Designing a minibinder for a bacterial MIP18 family-like domain-containing protein

The target is a bacterial MIP18 family-like domain-containing protein.

Target sequence: MFGKKKKERTPLKEANEELFLKVVRSLRMVFDPEIPVNVYDLGLIYKIEIDEDNKVYLQITLTTPNCPEAERIPGNIQRAVQETEGVEDVDIELVFDPPWSRESMSTAALLALGLI

Starting binder: SNFGLYLPVMFLAALYAALEDGDEEFTEDLLDDAVDVLEEFAEIAEKVPDKEKGRKILSVFKKFVAELEEKGPKSITPEVVKKYIKAIVKILQQ

In silico complex, binder last:
């Protein structure tokens, strides 16, 4: 079933859902420089919104606000999402409230780190 | 550094998460993506300080790619991926 339905004429709502999934896939290829987990499964992405012009709005955080390597993460995210097929533009808001915690990690992240 | 040793488990974790989310398009090019990771990791494994772990992880990931090639992407379940993740994590923790 993979891929066959997406080549048919897609309603606007479904087209946004397909782009949302492509954005998530791109985020899963962006990795934290200190914790060997992608930024999505690490729980660094608080919000993903896509408007009718295919502009992507991201609200993101960092595991540690004062880490020097952390300054590269927003740029890496912006580049990966901007390069995603169908994305017209990317706007990133970096926030620290709520602060990131280990409870934000997905099951996949916990598995990769040997915590479960 | 030995950070490159994590490349296969980072790939498998992303795959595990996509399968749990029901993302059928993630698996559309799964074999090609897995082969790309295998080729990149083979080079990394020659350069990491802990070459023994590199070789062991490469061997495990080769088995994953072989299973994927033999059985096809639809046979790769979260439980299969979790098995390979745990095998690699055990090596990383040695």

All structures and binding changes here are computed predictions, not laboratory measurements.

1. Problem: Say what the binder replacements A13L and E24Q do to the interaction with the target. Solution: They are predicted to loosen it greatly, so the starting binder remains the working design. Binder A13, in helix 1, rests against target A108, while binder E24, in helix 2, has no lasting contact. The candidate cannot be placed reliably on the target, perhaps because leucine needs more room than alanine leaves.

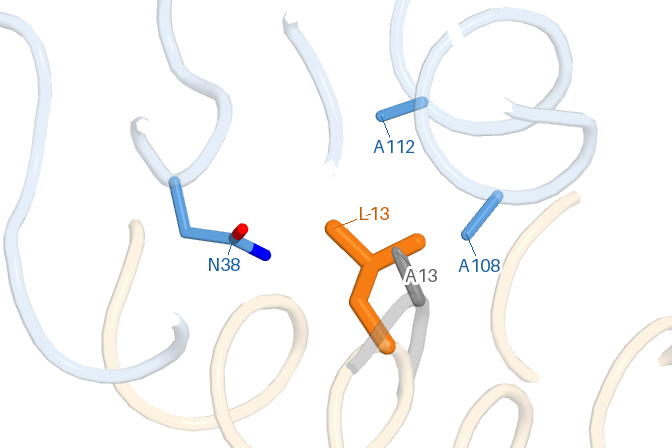
A13L beside target N38, A108 and A112, with the old side chain gray, the new one orange and target residues blue. Throughout, dashed lines are the polar contacts of just the one model drawn; the text goes by what most predictions agree on, which may be fewer bonds.

2. Problem: Can you explain how E24D and V48T affect recognition of the target? Solution: Predicted recognition looks essentially the same, and neither is kept. Binder position 24 and loop position 48 make no consistent target contact before or after.

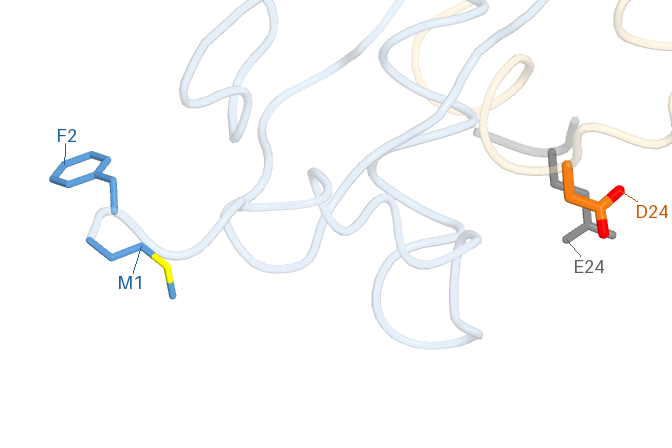
E24D with target M1 and F2.

3. Problem: Do A18W and E28Q make this binder stickier? Solution: No, it is modelled as about equally sticky, and the working design stays. In helix 1, binder A18 only grazes target R28, whereas tryptophan lies against target R25 and R28. Binder A14 and F26 lose their packing on those arginines, which may cancel the gain. Binder position 28 stays out of the interface.

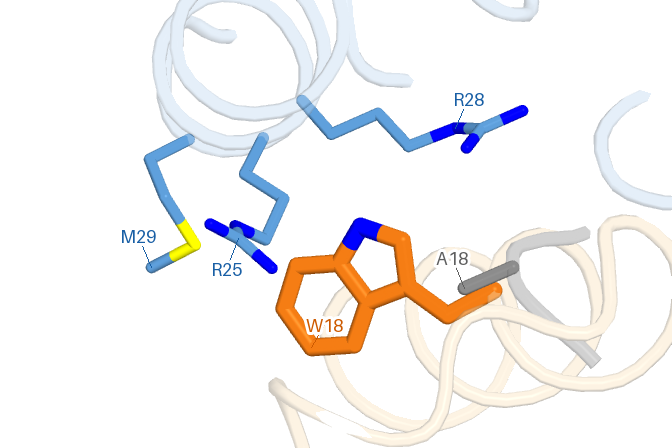
A18W with target R25, R28 and M29.

4. Problem: Say what V9M and V89A do to the interaction. Solution: They loosen it greatly in the prediction and are dropped. The binder's two valines, in helices 1 and 4, both meet target A112. Methionine keeps that contact, but alanine only brushes target L111 and A112. Thinner hydrophobic packing is a plausible cause, though the longer methionine may also fit poorly.

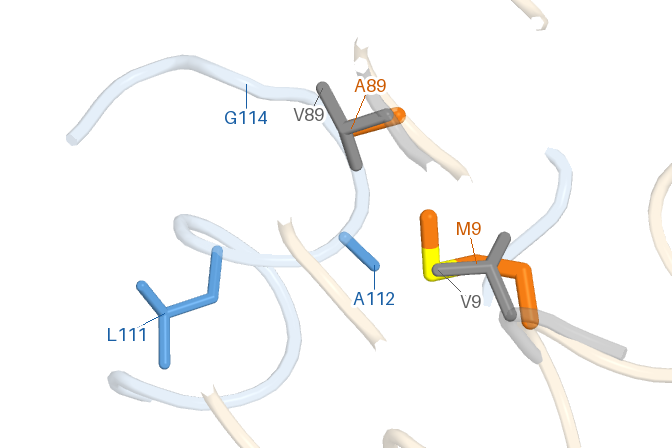
V9M and V89A with target L111, A112 and G114.

5. Problem: What effect do M10F and E28F have on recognition? Solution: Predicted recognition suffers, so neither is kept. Binder M10, in helix 1, sits against target F31 and P36. Phenylalanine keeps F31 but trades P36 for target M29, V37 and N38, while binder A13 and A14 lose their packing on target A108 and R28. The rigid ring may nudge the helix aside. Binder position 28 still has no stable contact.

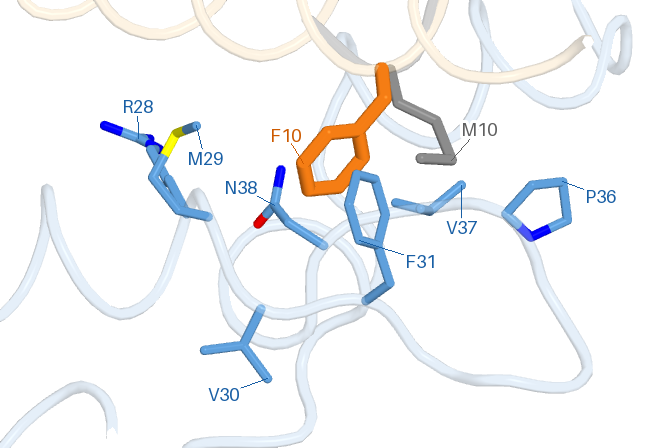
M10F with target M29, F31, P36, V37 and N38.

6. Problem: Do V9Y and E24V make the binder stickier? Solution: No, it is predicted to be far less sticky, and both are discarded. No dependable bound arrangement emerges. Binder E24 had no regular partner, so the likelier problem is a bulky tyrosine where binder V9 met target A112.

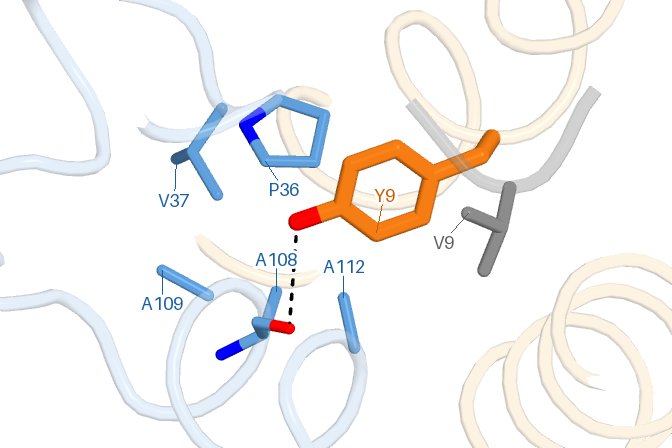
V9Y with target P36, A108 and A112.

7. Problem: Say what F3Y and E24Y do to the interaction. Solution: They are predicted to tighten it, and both enter the working design. Binder Y3, in helix 1, preserves the ring's packing against target P33 and P36 and adds a hydrogen bond to the backbone of target D32. Binder Y24 has no lasting contact, so the added hydroxyl probably explains the gain, even though binder A14 eases away from target R28.

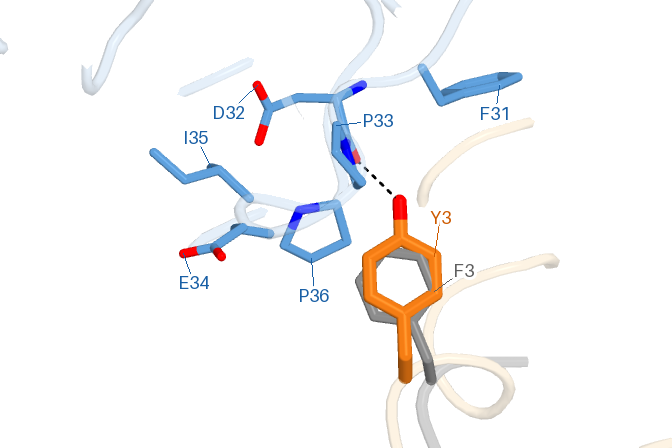
F3Y with target D32, P33 and P36.

8. Problem: Help me understand how Y3M and Y6V affect recognition. Solution: Modelled recognition suffers badly, and the working design stands. Both new helix 1 side chains still reach target P36, but binder position 3 loses target P33 and the hydrogen bond to target D32. Aromatic rings stack well on proline, so removing them probably weakens the hold on this loop.

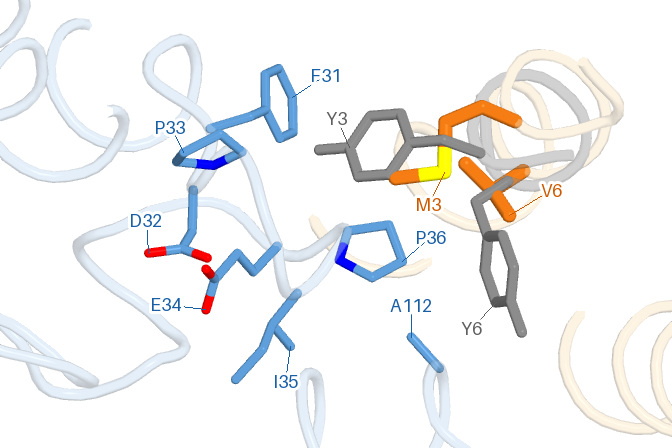
Y3M and Y6V with target D32, P33 and P36.

9. Problem: Do M10I and D21I make the binder stickier? Solution: No, it is computed to be far less sticky, and neither is kept. Binder I10 retains target F31 but loses P36. Further along helix 1, binder I21 merely skims target L21 and R28, giving up the aspartate's salt bridge to R28. Binder E25 also approaches the like-charged target E18. Together these changes seem to outweigh new contacts from binder Y3 to target I35 and the P33 backbone.

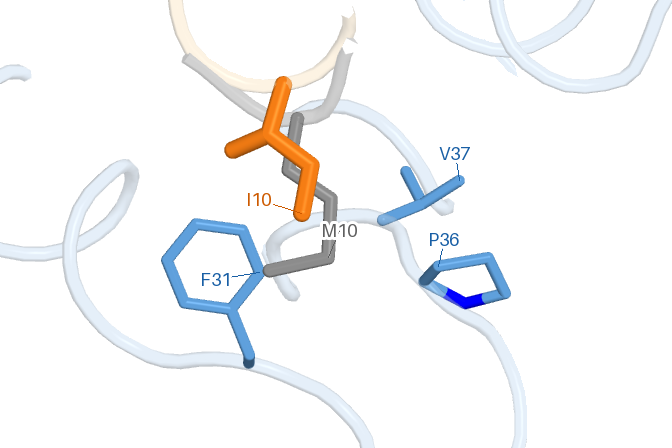
M10I with target F31, P36 and V37.

10. Problem: Say what D23W and K82W do to the interaction. Solution: They are expected to loosen it sharply and are dropped. Binder loop residue D23 forms a salt bridge with target R25, and binder K82, in helix 4, leans on target L111. The candidate has no trustworthy placement, so lost charge pairing and excess bulk are only possible explanations.

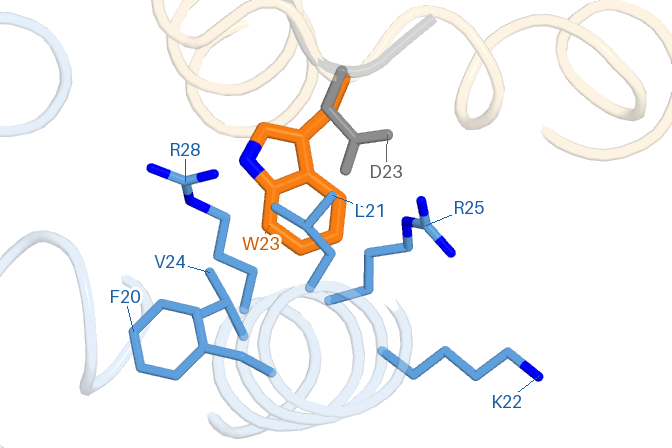
D23W laid onto the working design's pose, with target L21, R25 and R28.

11. Problem: How do Y3E and D21L affect recognition? Solution: Predicted recognition suffers greatly, leaving the working design unchanged. Binder E3 reaches target P36 but loses the tyrosine's contacts with target D32 and P33. Binder L21 finds no stable partner to replace the salt bridge with target R28. Either loss could matter.

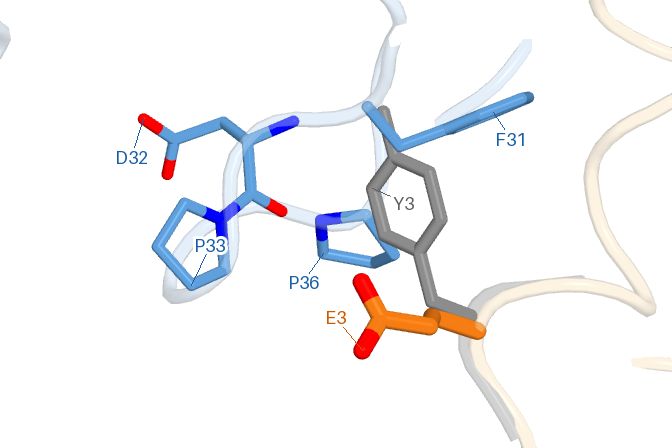
Y3E, with the working design laid onto the new pose, beside target D32, P33 and P36.

12. Problem: Do A17Y and A18W make the binder stickier? Solution: No, it is predicted to be much less sticky, and both are discarded. These helix 1 alanines lightly touch target R28, and binder A17 also grazes target D41 and A108. The candidate cannot be positioned with confidence. Since A18W is tolerated in candidate 3, crowding from the tyrosine, alone or with the tryptophan, seems likely.

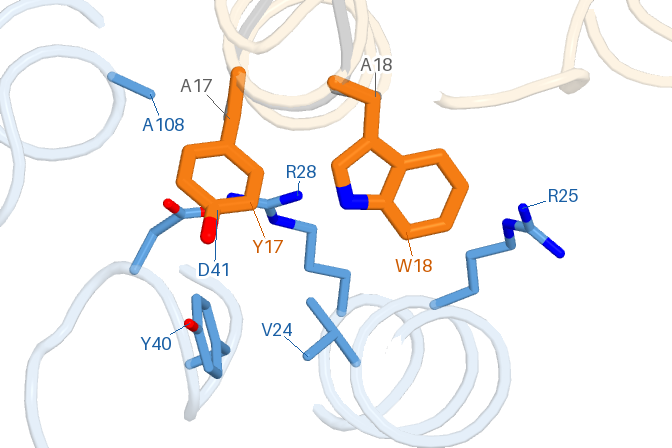
A17Y and A18W laid onto the working design's pose, with target R25, R28, D41 and A108.

13. Problem: Say what Y3F and V9I do to the interaction. Solution: They loosen it in the model and are not kept. Binder F3 lies along target P33 through P36 but lacks the hydroxyl for bonding to target D32. Binder I9 still meets target A112, while binder V89 no longer does. The missing bond and the altered packing may both contribute.

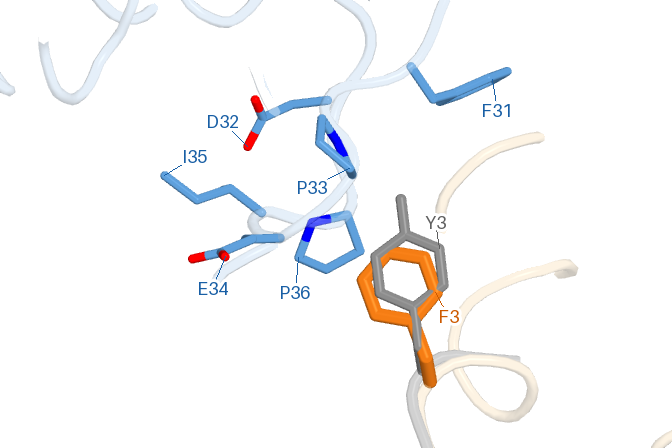
Y3F with target D32, P33, E34, I35 and P36.

14. Problem: Can you explain the effect of Y3N and D23W on recognition? Solution: Computed recognition suffers severely, and neither is adopted. Binder N3 lets go of the target loop. Binder W23 settles against target L21 and V24, but the salt bridges from binder positions 23 and 25 to target R25 disappear. New packing by binder M10, A14 and D29 apparently cannot compensate.

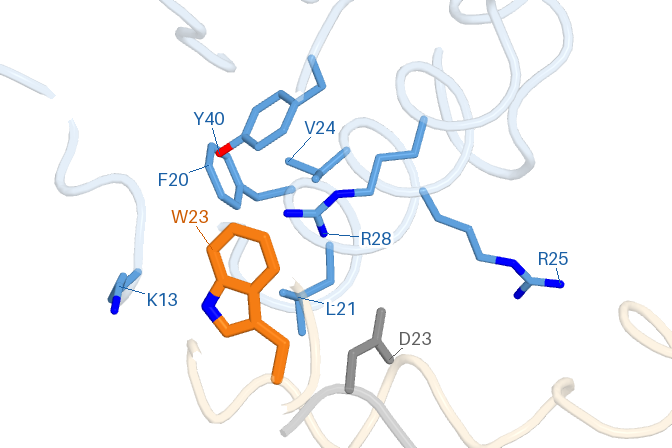
D23W with target L21, V24 and R25.

15. Problem: Do A14V and P73A make the binder stickier? Solution: Yes, it is predicted to be stickier, and both join the working design. In helix 1, binder A14 scarcely reaches target R28 and N38, whereas valine rests against R28. Binder loop position 73 has no consistent contact either way. Filling a small gap beside the arginine is the likelier benefit, though the replacements are not tested separately and binder E25 loses its salt bridge to target R25.

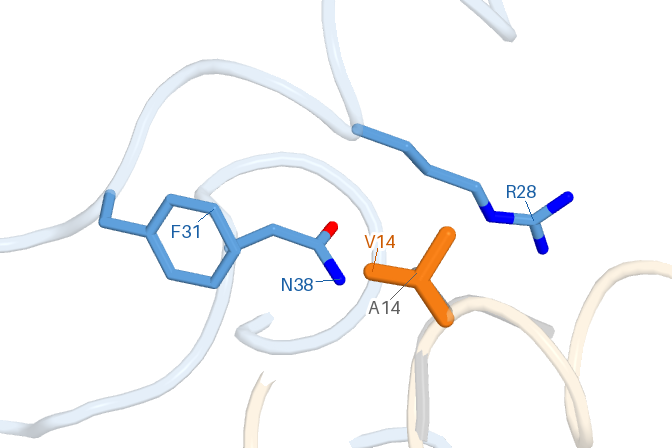
A14V with target R28, F31 and N38.

16. Problem: Say what V9A and Y16F do to the interaction. Solution: They are predicted to loosen it greatly, so the working design stays. Binder A9 still meets target A112, but binder position 16, also in helix 1, keeps only target L111, losing T107 and A108. The binder shifts: its Y3 hydrogen bond moves from target D32 to P33, its M10 leaves target P36, and its D21 salt bridge to target R28 breaks. This candidate alone cannot show which replacement is responsible.

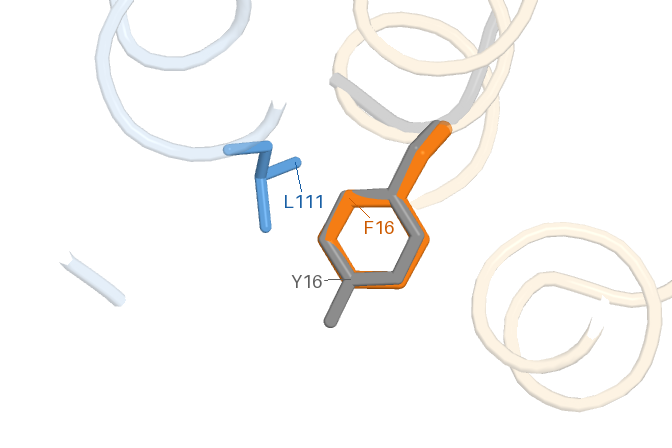
Y16F, with the working design laid onto the new pose, beside target L111.

17. Problem: How do Y16F and A17G affect recognition? Solution: Predicted recognition improves, and both are kept. Binder F16 retains target T107, A108 and L111, which suggests that V9A drives the shift in candidate 16. The backbone of binder G17 forms a hydrogen bond with target R28, perhaps because removing the methyl group lets the arginine approach. Binder Y3 also gains packing against target E34.

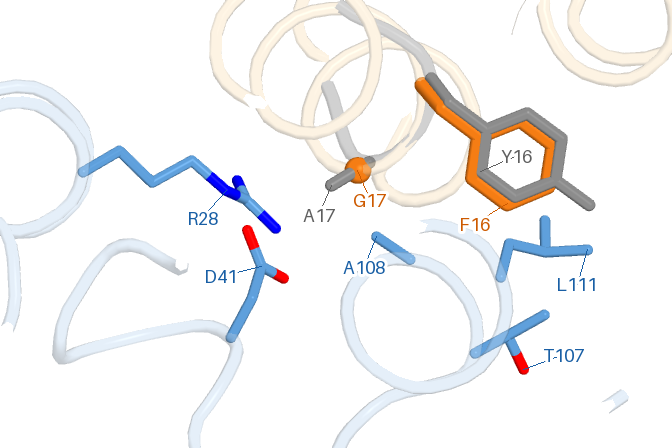
Y16F and A17G with target R28, T107, A108 and L111.

The best design overall carries F3Y, A14V, Y16F, A17G, E24Y and P73A. It is predicted to bind far better than the starting binder, with a confidently modelled interface.

Final binder: SNYGLYLPVMFLAVLFGALEDGDYEFTEDLLDDAVDVLEEFAEIAEKVPDKEKGRKILSVFKKFVAELEEKGAKSITPEVVKKYIKAIVKILQQ

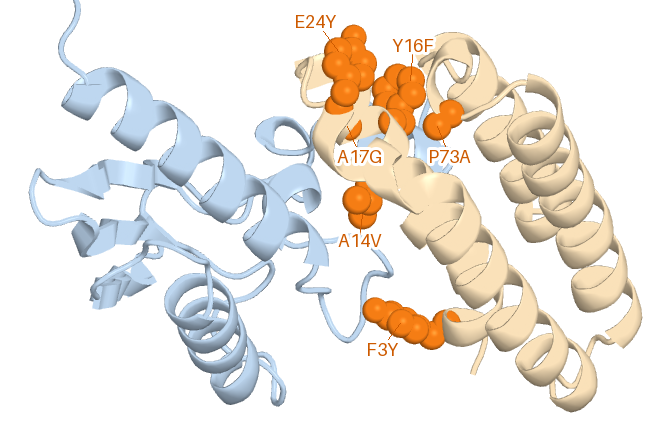
The final complex, with the target pale blue, the binder pale orange and side chains that differ from the start as orange spheres.

The predictions favor an interface carried mainly by binder helix 1, although paired replacements leave individual preferences as inferences. Against the target loop from F31 to P36, they favor binder Y3 for both its ring and its hydroxyl, an aromatic Y6 and a flexible M10.

Against the target helix from T107 to A112, they favor closely sized nonpolar side chains: binder V9, a small A13 and an aromatic at 16, supported by K82, I85 and V89 from helix 4. Around target R25 and R28, they favor acidic binder residues at 21 and 23, valine at 14 and glycine at 17.

The changes to avoid are those found in candidates with weaker predicted binding: bulk at binder position 13 or 17, resizing V9, shrinking V89, replacing M10, and removing the rings at 3 and 6 or the charges at 21 and 23.